Interviewer: This site on a gammaproteobacterial acyl carrier protein mixes acidic side chains with exposed hydrophobic ones. How does an antibody Fv accommodate both?

The target is: MDTKQLRELILTELCNIAPEIEKDEVPDDQDFREALELDSMDFLSLVIAVSQQTKVNIPEVDYPKVLTLNDMINYINNN

The starting heavy and light chains are: VH: QVQLVQSGAEVKKPGASVKVSCKASGYTFINSVIHWVRQAPGQGLEWMGYIDPVLNITKYAQNFQDRVTMTRDTSISTAYMELSRLRSDDTAVYYCARASEESKQMKLGYWGQGTTVTVSS VL: DIVMSQSPSSLSASVGDRVTITCKSSQSLFFSLKNINRLAWYQQKPGKSPKLLIYWASNRASGVPDRFSGSGSGTDFTLTISSLQPEDFATYYCQQHQSGVTFGQGTKLEIK

In silico complex, binder last:
Amino acid sequence: MDTKQLRELILTELCNIAPEIEKDEVPDDQDFREALELDSMDFLSLVIAVSQQTKVNIPEVDYPKVLTLNDMINYINNN
Amino acid sequence: QVQLVQSGAEVKKPGASVKVSCKASGYTFINSVIHWVRQAPGQGLEWMGYIDPVLNITKYAQNFQDRVTMTRDTSISTAYMELSRLRSDDTAVYYCARASEESKQMKLGYWGQGTTVTVSS
Amino acid sequence: DIVMSQSPSSLSASVGDRVTITCKSSQSLFFSLKNINRLAWYQQKPGKSPKLLIYWASNRASGVPDRFSGSGSGTDFTLTISSLQPEDFATYYCQQHQSGVTFGQGTKLEIK
């Protein structure tokens, strides 16, 4: 999946979890939880949804590597 | 009711480590981030970092990054803060705290009673 | 890091006085997504844990008396106590959560 498609996938799943968020307001390099006021369960739902849609496993030990939009894109593209 | 109960006072020598516990009750432990804040005698509040117990993710303040470790045991609803290579200026009261509402992780409405750590030669 | 500066550092006042404490941040605390400022105020009495008074600059936490109010936006914030009571003599801290967490250095409010 190319970077553009992956970005759109992640943004779509994020907006499904938190409908008040507009895609263009999501920062590229800030922690989702802090920048968007997501609770930990919302973030976990995002990780699970992205993992399922991309078929890339994201184990708990790697959660610190996927806290930002760009980090998540890079993780998926390198695994 | 939400309650955070911390371990008792500690006296340590310079170069030692201390591990403070914070046992949570009255809420679902994994639903809220646990922050650690310290206060040296006569000084203000200093944020040390937090642990997210569901994600097992930590964030540390820069000046503690190389000496602090925050962990949790979800089976007993307890968070831990360990500070290593203690110096005399680490003498402080150490607090754990969580948000007043579970969905709002950064406003600290519930505080532990504090743990006094004294570092002296 | 966002630096938080409180003014004054200490203040003497009498019961019944109106008191104003200010807090200035080095960067805007405005969060446009929810139209809030990510600024909180805490009260701390000697030997006690801090107590949350105000969150999002102007919202009183549960159980906080009406004489406490918060105002301001962006980088400039004010805590006001409209009529001081004996139990209000304490140290007050502002706190940002726009980027990480930072506390102001505190304002000690003493009885005159």

Designer: The starting heavy chain covers target Phe43 and Tyr63 and pairs charges with target Arg33, Glu34 and Glu60. The light chain sits around target Leu36 and Glu37. Numbering runs sequentially along each chain. All structures and binding effects here are computed predictions, not laboratory measurements.

Interviewer: How does light His97Phe compare with the starting design?

Designer: It is predicted to bind comparably, so histidine stays. In CDR-L3, histidine hydrogen-bonds to target Glu37, while phenylalanine makes no lasting contact. That bond seems to contribute little.

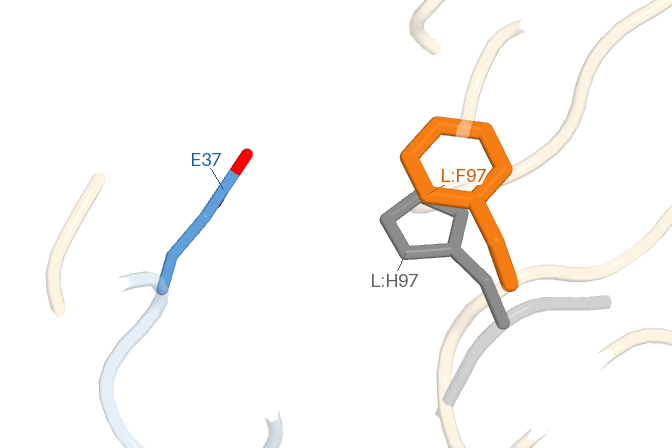
Light His97Phe near target Glu37, with the old side chain gray, the new one orange and target residues blue. Each close-up shows one of several predicted models, with close polar atoms joined by dashes; a bond that most other predictions lack is treated as absent in the text.

Interviewer: Rank heavy Gln105Ile against the start.

Designer: The candidate appears stronger in the prediction and becomes the best design so far. This CDR-H3 glutamine only grazes target Asp39 and Ser40, whereas isoleucine rests against target Arg33, plausibly along its hydrocarbon stem. Neighboring heavy Lys104 also gains contact and a salt bridge with target Asp39, so part of the benefit may be indirect.

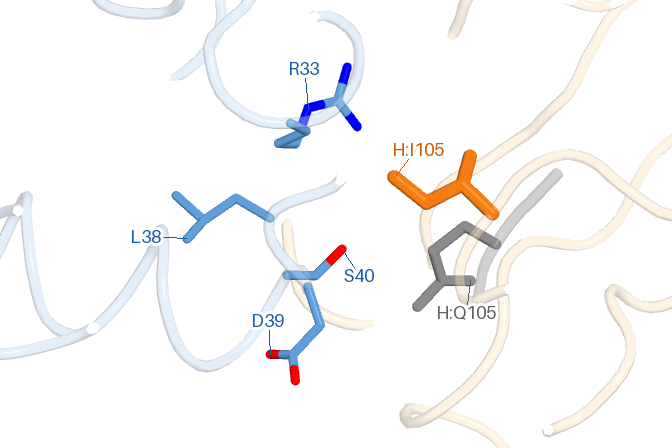
Heavy Gln105Ile with target Arg33, Leu38, Asp39 and Ser40.

Interviewer: If we swap in heavy Asn56Ser, does the binder hold on any differently?

Designer: Yes, its predicted hold weakens, so asparagine stays. In CDR-H2, serine turns a glancing contact with target Glu60 into a hydrogen bond. Heavy Leu55 also reaches target Arg33, and heavy Ser103 meets target Asp39. But heavy Lys104 loses its salt bridge to that aspartate, which may outweigh the gains.

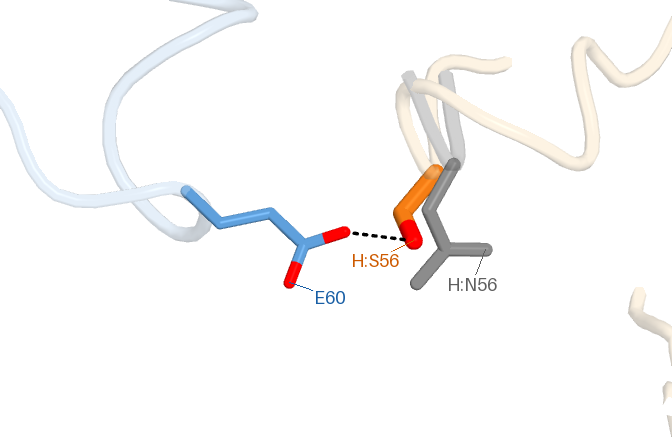
Heavy Asn56Ser with target Glu60.

Interviewer: What is the net effect of heavy Tyr50Val/Ile57Phe?

Designer: A large predicted loss against the best design so far. In CDR-H2, Tyr50 hydrogen-bonds to target Arg33 and Glu34, and Ile57 lies against target Tyr63, Pro64 and Leu67. Valine cannot make those bonds and phenylalanine may crowd that patch, but the candidate cannot be placed reliably, and neither mutation can be singled out.

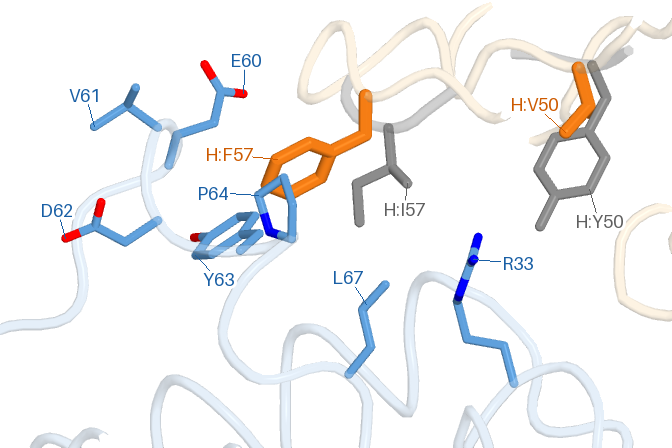
Heavy Tyr50Val/Ile57Phe laid onto the earlier design's pose, with target residues including Arg33, Tyr63, Pro64 and Leu67.

Interviewer: How does binding fare with heavy Val54Gln?

Designer: It is predicted to weaken, so the mutation is dropped. This CDR-H2 valine sits against target Ser40 and Met41. A polar amide may be a poor partner for the methionine, though the modelled complex is too uncertain to show new contacts.

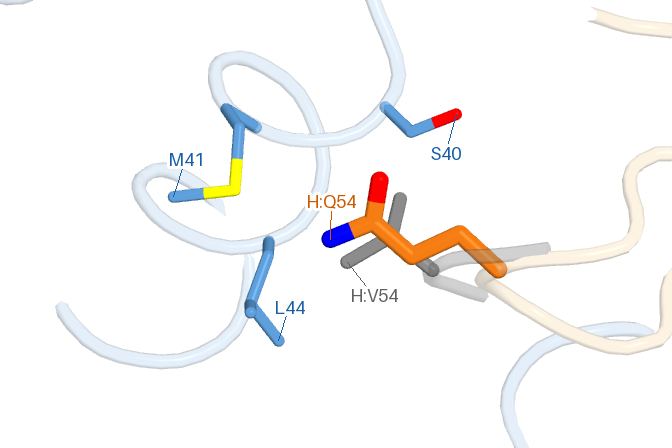
Heavy Val54Gln with target Ser40, Met41 and Leu44.

Interviewer: What does light Leu33Ile do to affinity?

Designer: Nothing meaningful; predicted affinity holds steady and leucine stays. In CDR-L1, leucine touches target Glu25 and Leu36, while isoleucine keeps only the glutamate. This spot seems tolerant of a change in branching.

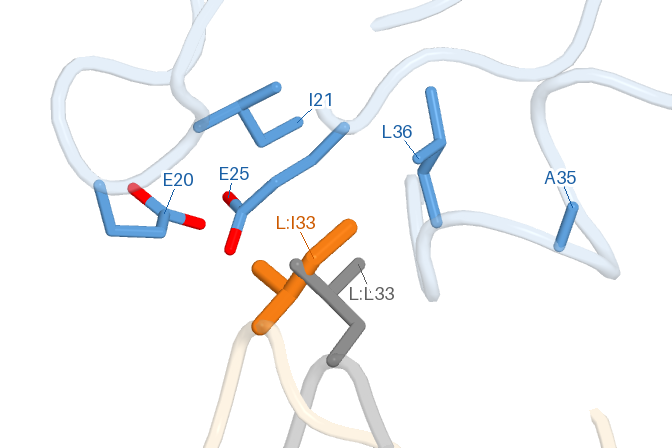
Light Leu33Ile with target Glu20, Ile21, Glu25, Ala35 and Leu36.

Interviewer: Following heavy Leu55Asp/light Phe31Asn, how does the binder compare with the best design so far?

Designer: It is predicted to bind far worse. Heavy Leu55, in CDR-H2, nestles among target Ser40, Phe43, Leu44 and Tyr63. Light Phe31, in CDR-L1, covers target Ala35, Leu36 and Glu37. Polar replacements probably give up hydrophobic contact at both patches, but no dependable arrangement emerges, and their shares of the loss are unknown.

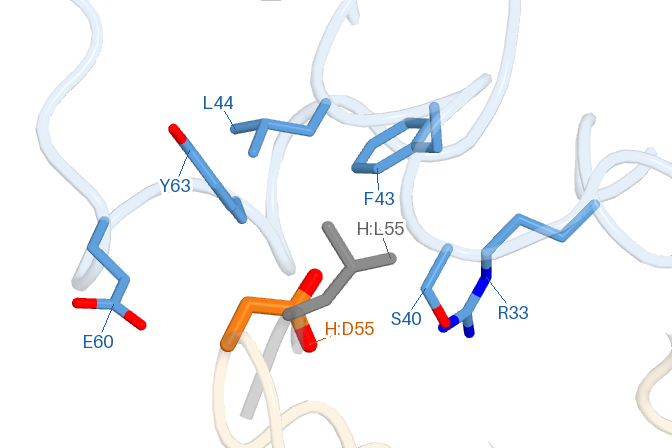
Heavy Leu55Asp with target Arg33, Ser40, Phe43, Leu44, Glu60 and Tyr63.

Interviewer: Which binds more strongly, heavy Leu55Lys/Ile57Phe or the best design so far?

Designer: The best design so far, by a wide predicted margin. Lysine might seem suited to an acidic target, but the leucine it replaces faces mostly nonpolar residues. Phenylalanine adds bulk by target Pro64. Either could be responsible, and the candidate's contacts remain unresolved.

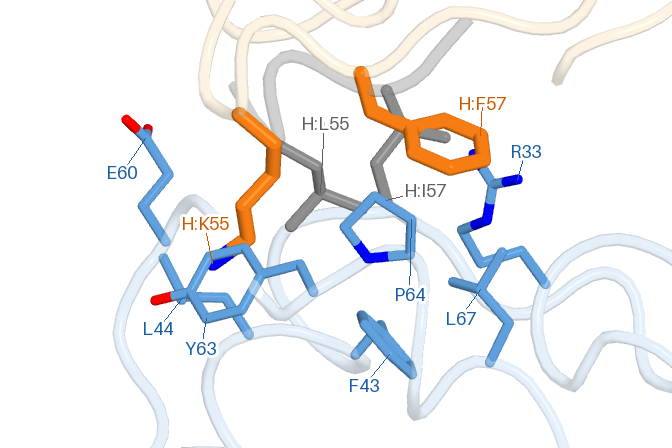
Heavy Leu55Lys/Ile57Phe laid onto the earlier design's pose, with target residues including Phe43, Leu44, Tyr63 and Pro64.

Interviewer: Does heavy Tyr50Met change the binder's hold?

Designer: Yes, the predicted hold is far weaker, so tyrosine stays. Methionine has neither the rigid ring nor the hydroxyl, so it presumably forfeits the hydrogen bonds to target Arg33 and Glu34. There is no trustworthy placement to confirm that, but changing this position alone is enough for a large loss.

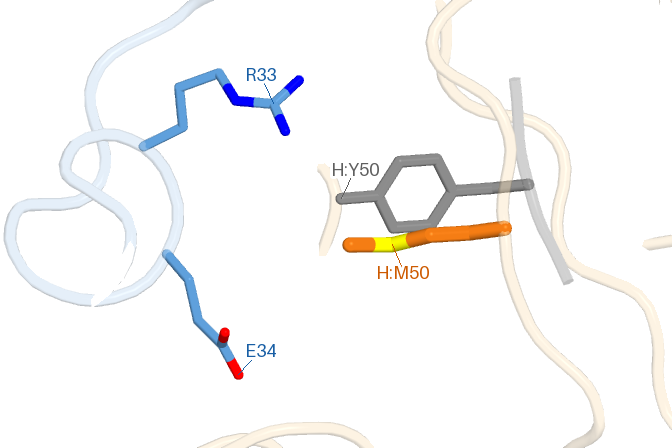
Heavy Tyr50Met with target Arg33 and Glu34.

Interviewer: What is the net effect of light Lys34Thr?

Designer: A net loss in predicted binding, so lysine stays. This CDR-L1 lysine only brushes target Leu36 and Glu37, and threonine makes no persistent contact. Light Arg38 gains contact with target Ala35, but light Phe31 leaves target Leu36, and heavy Lys104 loses its bridge to target Asp39. The cost may lie in those wider shifts, or in removing positive charge near an acidic surface.

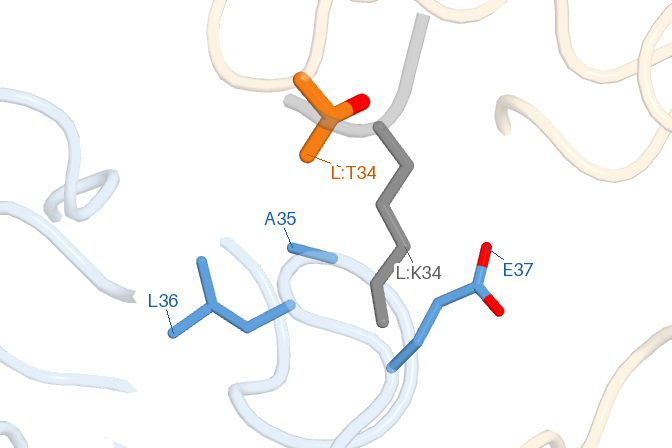
Light Lys34Thr with target Ala35, Leu36 and Glu37.

Interviewer: How does binding come through heavy Leu55Ile/Lys59Tyr?

Designer: It weakens sharply in the prediction, and neither mutation is kept. Heavy Lys59, in CDR-H2, forms salt bridges with target Asp31 and Glu34, despite the nearby positive charge of target Arg33. Tyrosine cannot keep those bridges, and isoleucine may fit differently against target Phe43. With the docking uncertain, both explanations stay open.

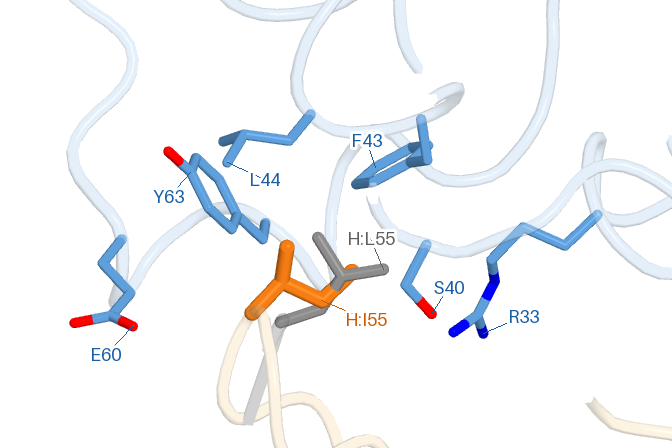
Heavy Leu55Ile with target Arg33, Ser40, Phe43, Leu44, Glu60 and Tyr63.

Interviewer: What does heavy Tyr50Phe/light Ile36Val do to affinity?

Designer: It lowers predicted affinity, so both are set aside. Lacking the hydroxyl, phenylalanine merely skims target Arg33 and Glu34. In CDR-L1, valine loses isoleucine's faint contact with target Glu37. Heavy Leu55 gains target Arg33, and heavy Ser103 replaces heavy Lys104 at target Asp39, without the salt bridge. The missing hydrogen bonds are a plausible cause, though this pair does not isolate them.

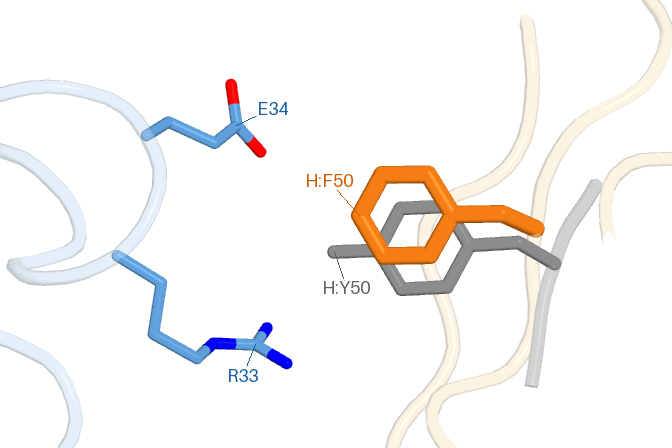
Heavy Tyr50Phe with target Arg33 and Glu34.

Interviewer: How does heavy Leu55Tyr compare with the best design so far?

Designer: It is predicted to bind far worse, so leucine stays. The candidate finds no convincing position on the target. The space among target Ser40, Phe43, Leu44 and Tyr63 may need leucine's shape as well as its hydrophobicity, which also fits the candidates carrying aspartate, lysine or isoleucine there.

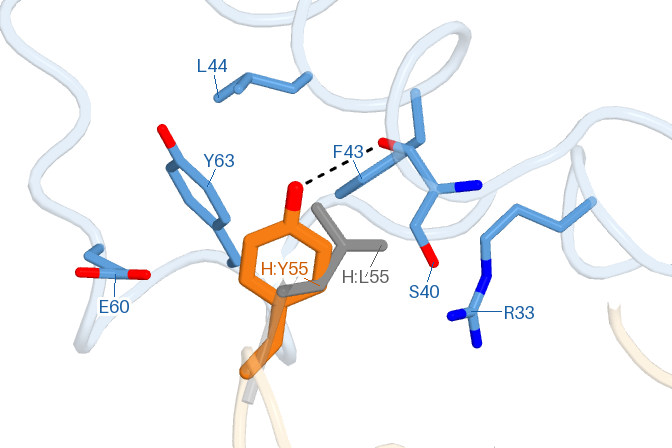
Heavy Leu55Tyr with target Arg33, Ser40, Phe43, Leu44, Glu60 and Tyr63.

Interviewer: Rank heavy Val54Met against the best design so far.

Designer: The candidate is predicted to be stronger and is carried forward. Like valine, methionine meets target Ser40 and Met41, and heavy Tyr50 now also presses against target Glu34. The partners of heavy position 54 are unchanged, so they do not explain the gain. Since similarly long glutamine does worse, nonpolar character probably matters.

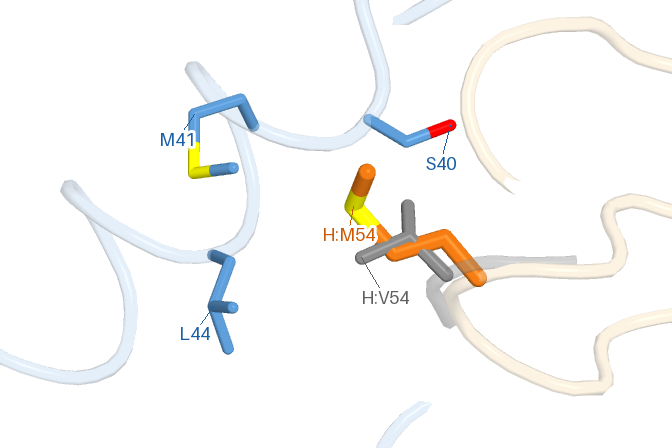
Heavy Val54Met with target Ser40, Met41 and Leu44.

Interviewer: If we swap in heavy Ile57Val/Lys107Ile, does the binder hold on any differently?

Designer: Yes, it is predicted to hold on far better, and both mutations are kept. In the preceding design, heavy Ile57 touches target Tyr63 and Leu67. Valine adds target Pro64, and heavy Leu55 gains target Arg33, perhaps because the loop settles closer. Heavy position 107, in CDR-H3, makes no sustained target contact as either residue, but could influence loop shape. The credit belongs to the pair.

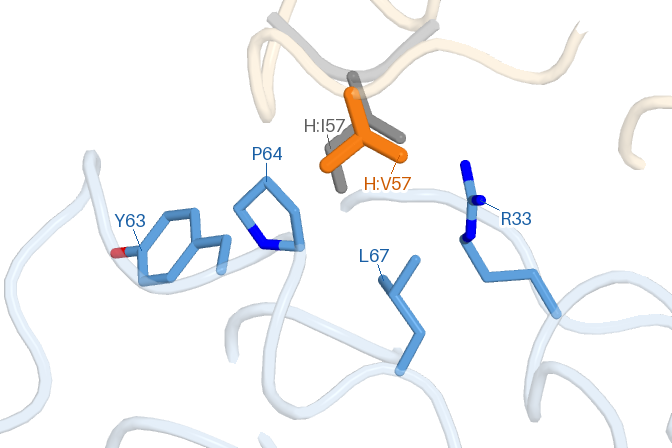
Heavy Ile57Val with target Arg33, Tyr63, Pro64 and Leu67.

Interviewer: Which design ranks highest overall?

Designer: The one carrying heavy Val54Met/Ile57Val/Gln105Ile/Lys107Ile, with the light chain unchanged. It is predicted to bind far better than the start, through a confidently modelled interface.

Its sequences are: VH: QVQLVQSGAEVKKPGASVKVSCKASGYTFINSVIHWVRQAPGQGLEWMGYIDPMLNVTKYAQNFQDRVTMTRDTSISTAYMELSRLRSDDTAVYYCARASEESKIMILGYWGQGTTVTVSS VL: DIVMSQSPSSLSASVGDRVTITCKSSQSLFFSLKNINRLAWYQQKPGKSPKLLIYWASNRASGVPDRFSGSGSGTDFTLTISSLQPEDFATYYCQQHQSGVTFGQGTKLEIK

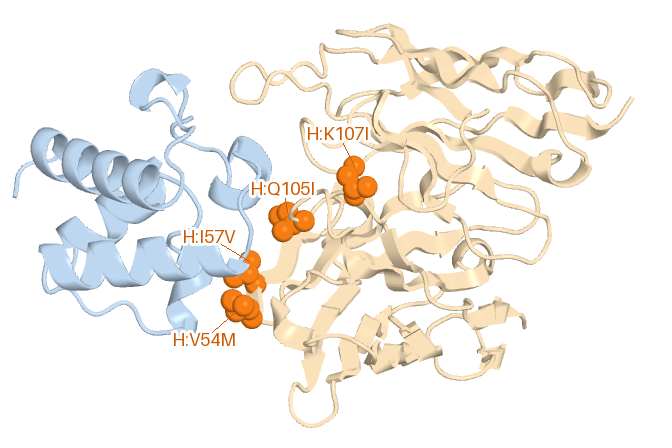
The whole final complex, with the target pale blue, the binder pale orange and side chains that differ from the start as orange spheres.

Interviewer: What does this target want from a binder?

Designer: The predictions favor well-fitted nonpolar side chains in heavy CDR-H2: Met54 against target Met41, Leu55 against target Phe43 and Tyr63, and Val57 by target Pro64, the last supported only together with heavy Ile107. Around target Arg33 and Glu34, they favor hydrogen-bonding heavy Tyr50 and nonpolar heavy Ile105.

Complementary charges complete the modelled interface. Heavy Asp52, Lys59 and Lys104 pair with target Arg33, Glu34 and Asp39, respectively, and light Lys34 and Arg38 with target Glu20 and Glu37. Of these, only light Lys34 is varied alone.

Light positions 33 and 97 tolerate the replacements tried. The predictions argue against a polar amide at heavy 54, serine at heavy 56, and replacing heavy Tyr50, heavy Leu55 or light Lys34. Phenylalanine at heavy 57 and giving up heavy Lys59 or light Phe31 also look risky, though that evidence comes only from paired mutations.